A tyrosine lodged between two cysteines, at the start of a helix, is the landmark of this site on a putative bacteriocin transport accessory protein from Streptococcus. The binder is a 120-residue nanobody. All structures and binding outcomes here are computed, not measured.

Target: MSSFEESVAQFKEVTAKELSEKLANKEDLVAFIGRPTCPYCQRFVPKLANVIKEESIAVYYLNSGNLEDQSQIMALRNKYDVPTVPGLLVSKAGETKVVCDSSVTEPFISSFIKG

Starting nanobody: QVQLVESGGGLVQAGGSLRLSCAASGSISRFYFVGWYRQAPGKQREVVATSAFDEPPGYADSVKGRFTISRDNDKNTVDLQMNNLKPEDTADYYCRAFDHDGAASNGSYWGQGTQVTVSS

Computed backbone of the complex, before any changes:
């Protein structure tokens, strides 16, 4: 089992429709957007998994490689400005922020989620 | 420092075609992400087509099957071939690029735009 697979097993996989509905309802959430074949996602996601495990944070996973969901995935990525993967999206108090940077540190990820 | 300049816009009849080009002052082959966006009057800017590292091209539903994004390393351009144009494709079209993972948030380059008008 790859490090990516072990990491995302801790997340809750959602469709773009499900995630879009949660965001439209202004739910507080953390979402990872990425796919298993992306080297930057493979670099990023174990760091995210370490942070959420230590801090008991729930994270949604939107698989950007899902061909059956591609149109809605692209619509969501466009609306929230997620041009590349990995993307880390945080919705809190009706406001959304995104970072697309596989090189961020675990302390940065923790601060980004909690801030 | 990279500058992006769009060209190829104009007036075209519905059903017609246009090819937009985005010329870069630096080497286009190094871009991690390139994309075409558009903004119609009174609407928010939206993605049209994207070409990111290690991803297939992405297209908005409204243009899928009609538009094609491509990179031309010989001309040092990012092109958008627009076929079977419709009045709703009328907009200012913008090129966006950035050259590494992590640059999306604070390192994107944008062009000034080129106007496309599709008359019925």
């Amino acid at each position: 089992m790859s490090s990516f697979e072990e990491s995302v097993a801790q997340f809750k996989e959602v469709t773009a429709k499900e995630l879009s509905e949660k965001l439209a309802n202004k739910e507080d959430l953390v979402a990872f957007i990425g796919r298993p074949t992306c080297p930057y996602c493979q670099r990023f996601v174990p760091k995210l998994a370490n942070v959420i495990k230590e801090e008991s944070i729930a994270v949604y996973y939107l698989n950007s490689g899902n061909l059956e969901d591609q149109s809605q995935i692209m619509a969501l990525r466009n609306k929230y400005d997620v041009p590349t993967v990995p993307g880390l999206l945080v919705s809190k108090a009706g406001e959304t922020k995104v970072v697309c940077d596989s090189s961020v540190t675990e302390p940065f990820i923790s601060s980004f989620i909690k801030g | 420092q990279v500058q992006l300049v769009e060209s190829g816009g104009g007036l075209v009849q519905a059903g017609g075609s246009l090819r937009l080009s985005c010329a870069a002052s630096g080497s286009i082959s190094r871009f991690y992400f390139v994309g075409w966006y558009r903004q119609a009057p009174g609407k928010q800017r939206e993605v049209v087509a994207t070409s990111a590292f290690d991803e297939p091209p992405g297209y908005a539903d409204s243009v899928k099957g009609r538009f094609t994004i491509s990179r031309d390393n010989d001309k040092n351009t990012v092109d958008l071939q627009m076929n079977n144009l419709k009045p709703e494709d009328t907009a200012d079209y913008y090129c966006r690029a950035f050259d590494h993972d992590g640059a999306a948030s604070n390192g994107s380059y944008w062009g000034q735009g080129t106007q496309v008008t599709v008359s019925s």

Numbering is sequential along each chain, with no antibody scheme. The landmark is the target's Tyr40, and the nanobody also reaches the target's Arg35, Arg77 and a loop carrying Asp81, Pro83 and Thr84. Each mutant is built on the template, the best design so far.

## Mutant 1: E55P

Glu55, in the binder's CDR2, forms salt bridges with the target's Arg35 and Arg77. Against the template, E55P likely loses on binding by a wide margin. The mutant has no reliable pose. Proline removes the charge and constrains the backbone, and either could be responsible.

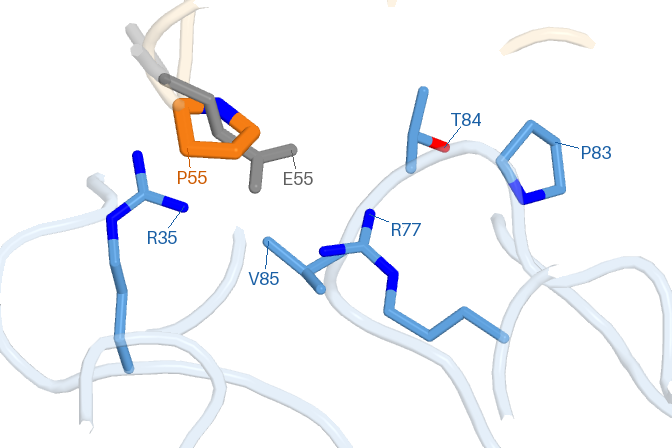
E55P overlaid on the template's pose near target Arg35 and Arg77, with the old side chain gray, the new one orange and target residues blue. Throughout, dashed lines are the polar contacts of just the one model drawn; a bond that most other predictions lack is treated as absent in the text.

## Mutant 2: I28V

The binder's Ile28, in CDR1, makes no lasting contact with the target. The I28V mutant is thought to be about as able to bind as the template, which stays. Valine makes no steady contact either, so the lost methyl group probably matters little.

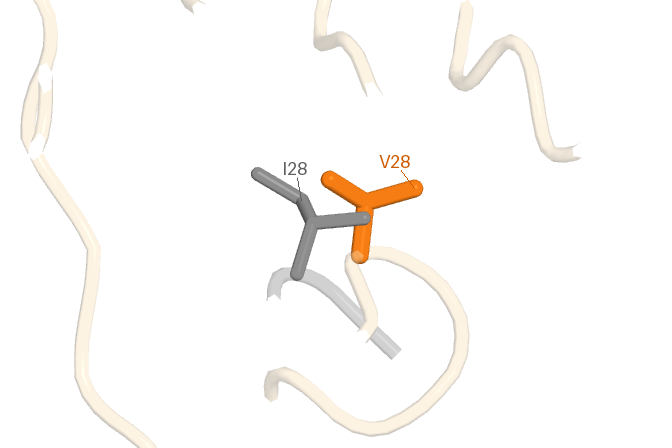
I28V, with no target residue close enough to draw.

## Mutant 3: F53H and A103I

The binder's Phe53, in CDR2, rests against the target's Tyr40, while Ala103 in CDR3 has no steady partner. Given F53H and A103I, binding is expected to be greatly diminished. No dependable pose emerges. A smaller, more polar histidine may suit the tyrosine ring poorly, though the substitutions cannot be separated here.

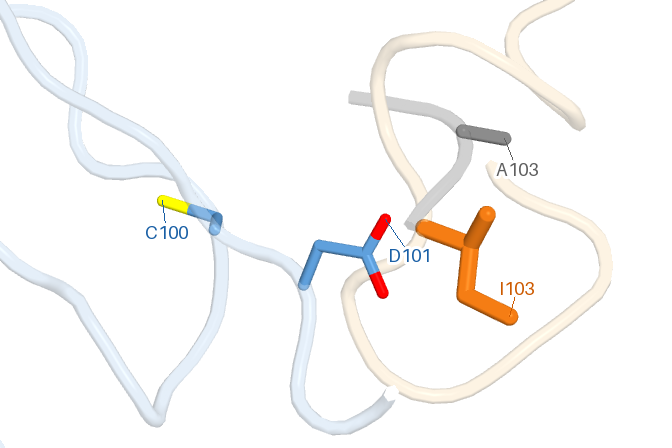
A103I near target Cys100 and Asp101.

## Mutant 4: F53H and H100F

F53H again replaces the ring beside the target's Tyr40, now with H100F at a CDR3 position that lacks steady contact. This mutant is predicted to perform far worse than the template, and its placement is again uncertain. Suspicion falls on the shared His53, although it is never tried alone.

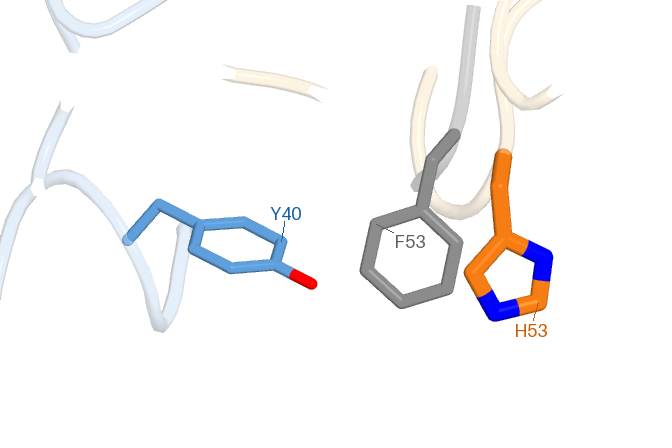
F53H overlaid on the template's pose beside target Tyr40.

## Mutant 5: G58Y, A103I and S105P

The binder's Gly58, in CDR2, grazes the target's Met74. In CDR3, Ala103 is free and Ser105 brushes the target's Val98. Together, G58Y, A103I and S105P give a lower predicted affinity.

Tyr58 settles against the target's Met74 and Asn78, Ile103 grazes its Cys100, and Pro105 finds no partner. The pose shifts, costing the binder's Asp54 its backbone hydrogen bond to target Arg35, and the binder's Asp101 its packing with target Tyr40 and Ser102. Those losses may outweigh the gains.

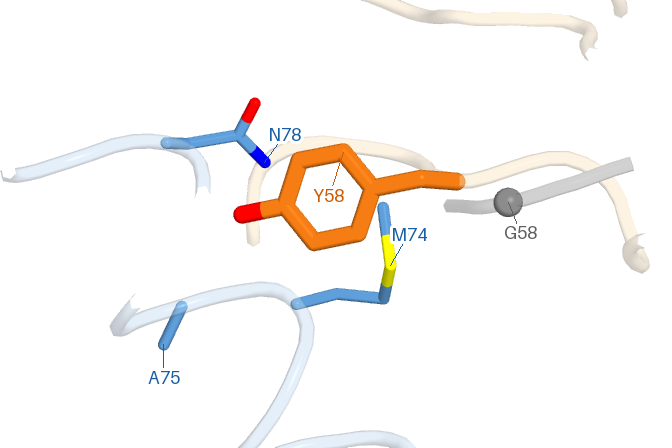
G58Y beside target Met74, Ala75 and Asn78.

## Mutant 6: Y32K, G58Y and A103I

G58Y and A103I return, at the same barely engaged positions, with Y32K in CDR1, where tyrosine lies against the target's Tyr40 and Thr84. The trio likely wins on binding and becomes the template.

In a shifted pose, Lys32 keeps the Tyr40 contact, Tyr58 covers target Met74, and Ile103 stays free. The binder's Phe98 gains packing with target Cys100, while its Gly102 loses a backbone hydrogen bond there. An aromatic ring plausibly suits methionine, but the previous mutant has that pairing too, so the difference seems to lie in adding Lys32, omitting Pro105, or both.

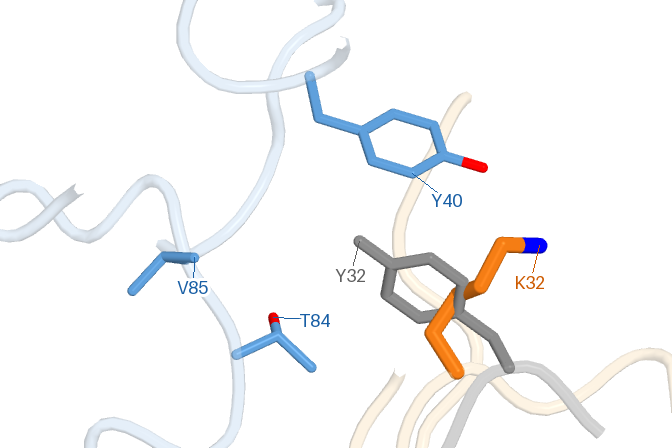
Y32K near target Tyr40, Thr84 and Val85.

## Mutant 7: D101G and S105P

The binder's Asp101 sits close to the target's own Asp101, while binder Ser105 now has no steady contact. D101G with S105P is thought to leave the nanobody better able to bind, and both carry forward.

Gly101 only skims the target's Asp101, and Pro105 lightly meets its Asp81. Relief of repulsion between negative charges is an attractive explanation, though proline may also help by shaping CDR3.

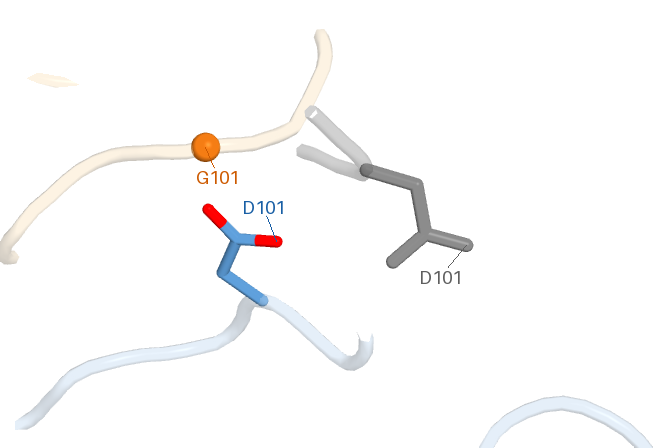
D101G beside target Asp101, with the old binder overlaid on the new pose.

## Mutant 8: G102A

The binder's Gly102 lightly touches the target's Val99, Cys100 and Asp101. Given G102A, binding is expected to improve, and the template takes the alanine.

Ala102 itself only brushes target Val98 and Val99, but its neighbors engage. Binder Gly101 gains a backbone hydrogen bond with target Cys100, Ile103 meets target Asp81, and Phe98 regains target Thr84. Alanine is less flexible than glycine and probably steadies the loop.

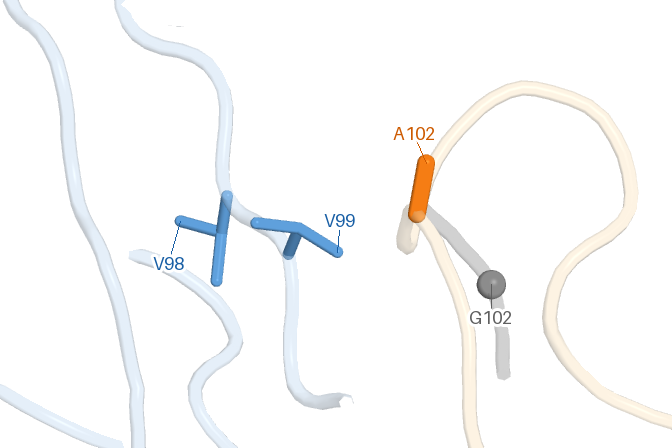
G102A near target Val98 and Val99.

## Mutant 9: F33Y, A102S and I103R

The binder's Phe33, in CDR1, leans on target Pro83, and Ala102 brushes the target's valines. Ile103 contacts target Asp81, Pro83 and Val98, with a backbone hydrogen bond to the last. With F33Y, A102S and I103R, the mutant is predicted to perform worse than the template.

Tyr33 adds target Thr84, while Ser102 and Arg103 move toward target Asp101, where the arginine forms a salt bridge. The backbone bonds to target Val98 and Cys100 disappear, suggesting that the new charge pair does not repay a displaced loop.

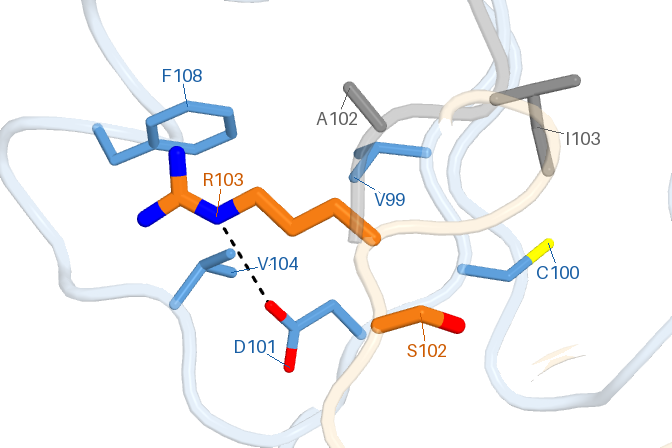
I103R and A102S near target Val99, Cys100, Asp101 and Phe108, with the old binder overlaid on the new pose.

## Mutant 10: Y58L and R96H

The binder's Tyr58 covers target Met74, and Arg96 in CDR3 forms a salt bridge with target Asp81. Y58L and R96H sharply compromise the predicted affinity, leaving no trustworthy pose. Histidine is short and mostly neutral, a poor stand-in for arginine, but losing the ring at 58 may also count.

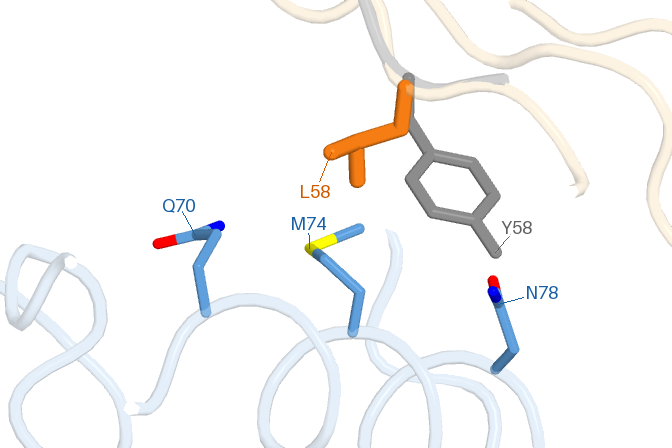
Y58L overlaid on the template's pose near target Gln70, Met74 and Asn78.

## Mutant 11: F53Y, F98L and H100F

The binder's Phe53 contacts target Tyr40, Phe98 lies across target Pro83, Thr84 and Cys100, and His100 meets target Asp101. The combination of F53Y, F98L and H100F likely loses heavily on binding.

The pose moves. Tyr53 and Phe100 both reach target Tyr40, binder Lys32 trades it for Thr84, and Leu98 makes only glancing contact. Binder Gly101 loses its backbone bond to target Cys100, so a loosened CDR3 may be the cost.

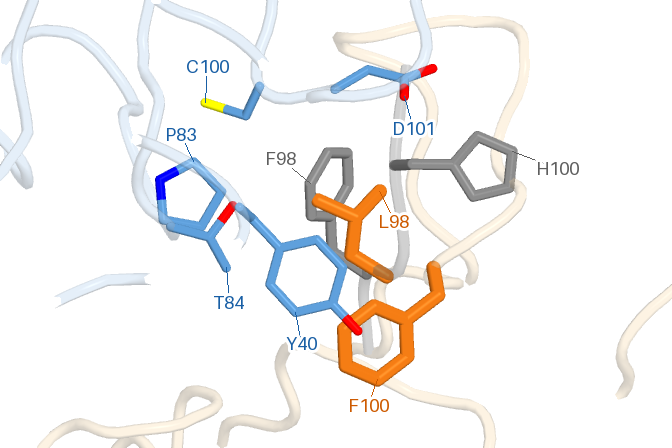
F98L and H100F among target Tyr40, Pro83, Thr84, Cys100 and Asp101.

## Mutant 12: Y58F, F98Y and I103V

Y58F alters the ring on target Met74, F98Y the ring over target Pro83, Thr84 and Cys100, and I103V the residue against target Asp81, Pro83 and Val98. This mutant is thought to be much less able to bind.

Phe58 keeps Met74, and Tyr98 hydrogen-bonds to the target's Cys100 backbone. However, Val103 loses steady contact and binder Gly101 gives up its own bond to Cys100. Again, CDR3 appears less well seated.

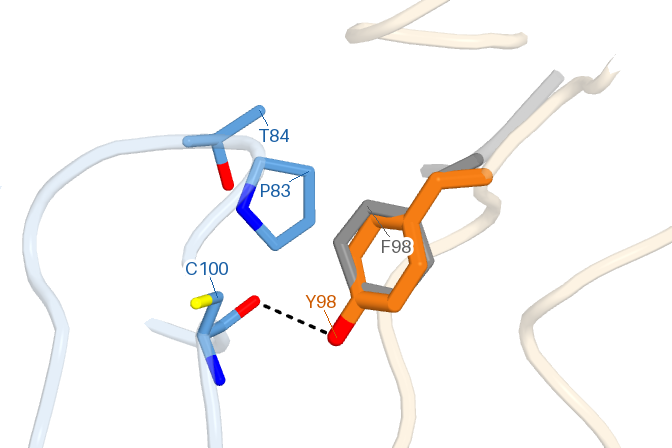
F98Y beside target Pro83, Thr84 and Cys100.

## Mutant 13: F98L, H100F and A104S

F98L and H100F again replace the binder residues facing target Pro83, Thr84, Cys100 and Asp101. They come with A104S, at a CDR3 position without steady contact. Binding is expected to improve, making this the template.

The pose shifts and Phe100 meets target Tyr40, while Leu98 and Ser104 touch the target only lightly. Binder Glu55 loses its salt bridge to target Arg35. As in mutant 11, binder Gly101 releases target Cys100, but here Lys32 and Ile103 hydrogen-bond to that backbone instead. This may explain the different result, whether it comes from adding Ser104 or keeping Phe53.

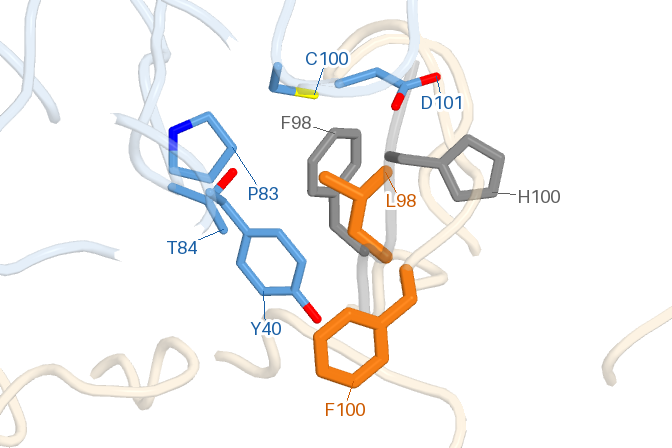
F98L and H100F with target Tyr40, Pro83, Thr84, Cys100 and Asp101.

## Mutant 14: K32T, A102K and P105R

The binder's Lys32 touches target Thr84 and bonds to Cys100, Ala102 skims target Cys100 and Asp101, and Pro105 now nestles among target Asp81, Pro83, Val98 and Cys100. With K32T, A102K and P105R, the mutant is predicted to perform far worse.

Thr32 only grazes Thr84, Lys102 and Arg105 find no steady partners, and binder Ile103 loses its backbone bond. Threonine is probably too short to reach Cys100, and arginine ill suited to proline's compact, largely nonpolar niche.

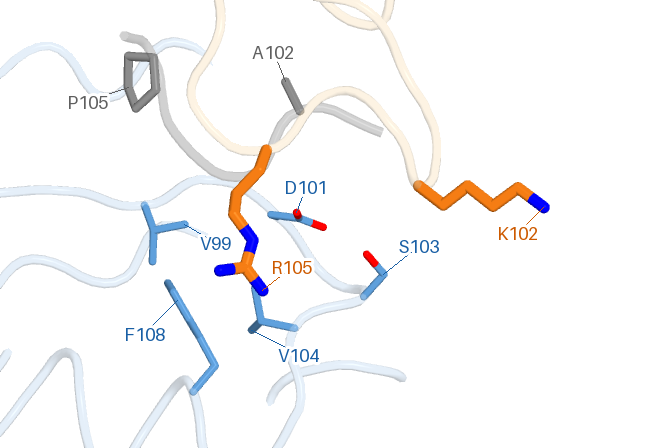
P105R and A102K near target Val99, Asp101 and Phe108, with the old binder overlaid on the new pose.

## Mutant 15: R96K, I103V and P105T

The binder's Arg96 pairs with target Asp81, Ile103 bonds to target Cys100 and lies against Asp101 and Phe108, and Pro105 fills its niche. R96K, I103V and P105T greatly reduce the predicted affinity.

Lys96 and Val103 keep their predecessors' contacts, while Thr105 gains a hydrogen bond to target Asp81 and loses Cys100. The contacts alone do not explain so large a drop.

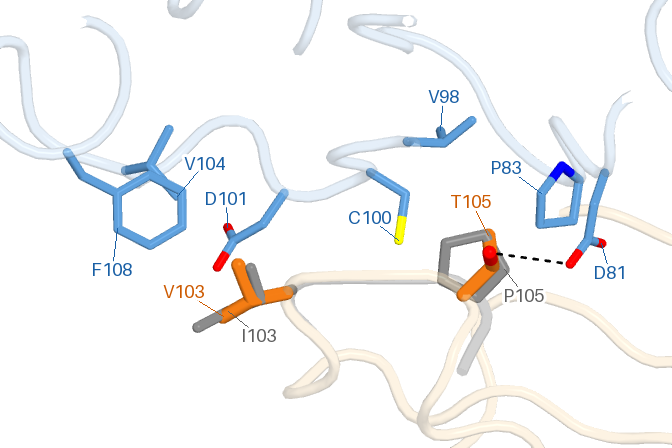
I103V and P105T near target Asp81, Pro83, Val98, Cys100, Asp101 and Phe108.

## Mutant 16: F33Y, D54V and I103L

The binder's Phe33 rests on target Pro83 and Thr84, Asp54 in CDR2 holds target Arg35 by a salt bridge and a backbone hydrogen bond, and Ile103 lies against target Asp101 and Phe108. Together, F33Y, D54V and I103L likely lose a great deal of binding.

Tyr33 keeps the same partners, Leu103 lets go of target Asp101, and Val54 retains only the backbone bond. With binder Glu55 already disengaged, target Arg35 is left without a salt bridge, a plausible cost.

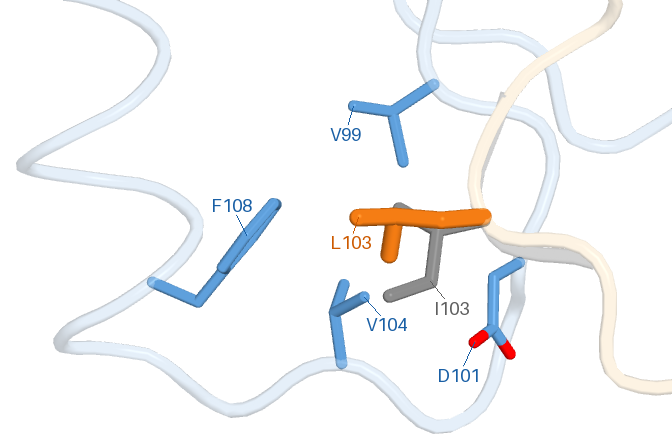
I103L near target Val99, Asp101, Val104 and Phe108.

## Mutant 17: K32R and S104K

The binder's Lys32 contacts target Thr84 and the Cys100 backbone, while Ser104 brushes target Val98 and Cys100. K32R with S104K is thought to leave the nanobody far less able to bind.

Arg32 keeps lysine's contacts, but Lys104 has no steady partner, and binder Ile103 loses its hold on target Cys100, Asp101 and Phe108. A bulky residue at 104 may pry the loop away, though arginine could contribute.

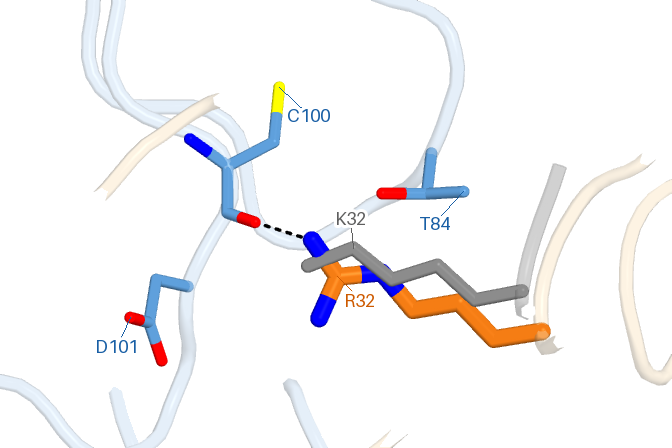
K32R near target Thr84, Cys100 and Asp101.

## What this target wants

The best design is mutant 13, predicted to bind far better than the start. It carries Y32K, G58Y, F98L, H100F, D101G, G102A, A103I, A104S and S105P.

Final nanobody: QVQLVESGGGLVQAGGSLRLSCAASGSISRFKFVGWYRQAPGKQREVVATSAFDEPPYYADSVKGRFTISRDNDKNTVDLQMNNLKPEDTADYYCRALDFGAISPNGSYWGQGTQVTVSS

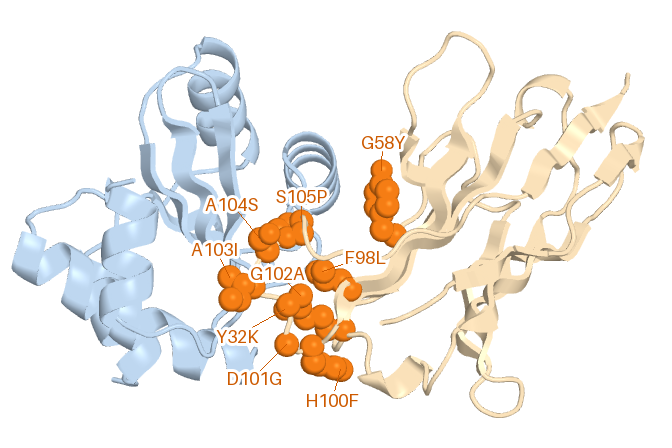
The final complex, with the target pale blue, the binder pale orange and the changed side chains as orange spheres.

The predictions favor acidic binder residues at 54 and 55 facing target Arg35 and Arg77, and arginine at 96 facing target Asp81. They favor aromatic rings on the exposed packing surfaces: Phe53 and Phe100 at target Tyr40, Phe33 at Pro83 and Thr84, and Tyr58 at Met74.

They also favor hydrogen bonds to the target's Cys100 backbone, supplied by Lys32 and Ile103. Small residues at binder positions 101, 102 and 104 appear to let CDR3 sit close, with Ile103 against target Phe108 and Pro105 between target Pro83 and Val98.

The predictions argue against proline at 55 and, less directly, against histidine at 53, an acid facing target Asp101, and long basic side chains at binder positions 102 to 105. Most of these preferences come from combined substitutions, so they are firmer for the whole arrangement than for any single residue.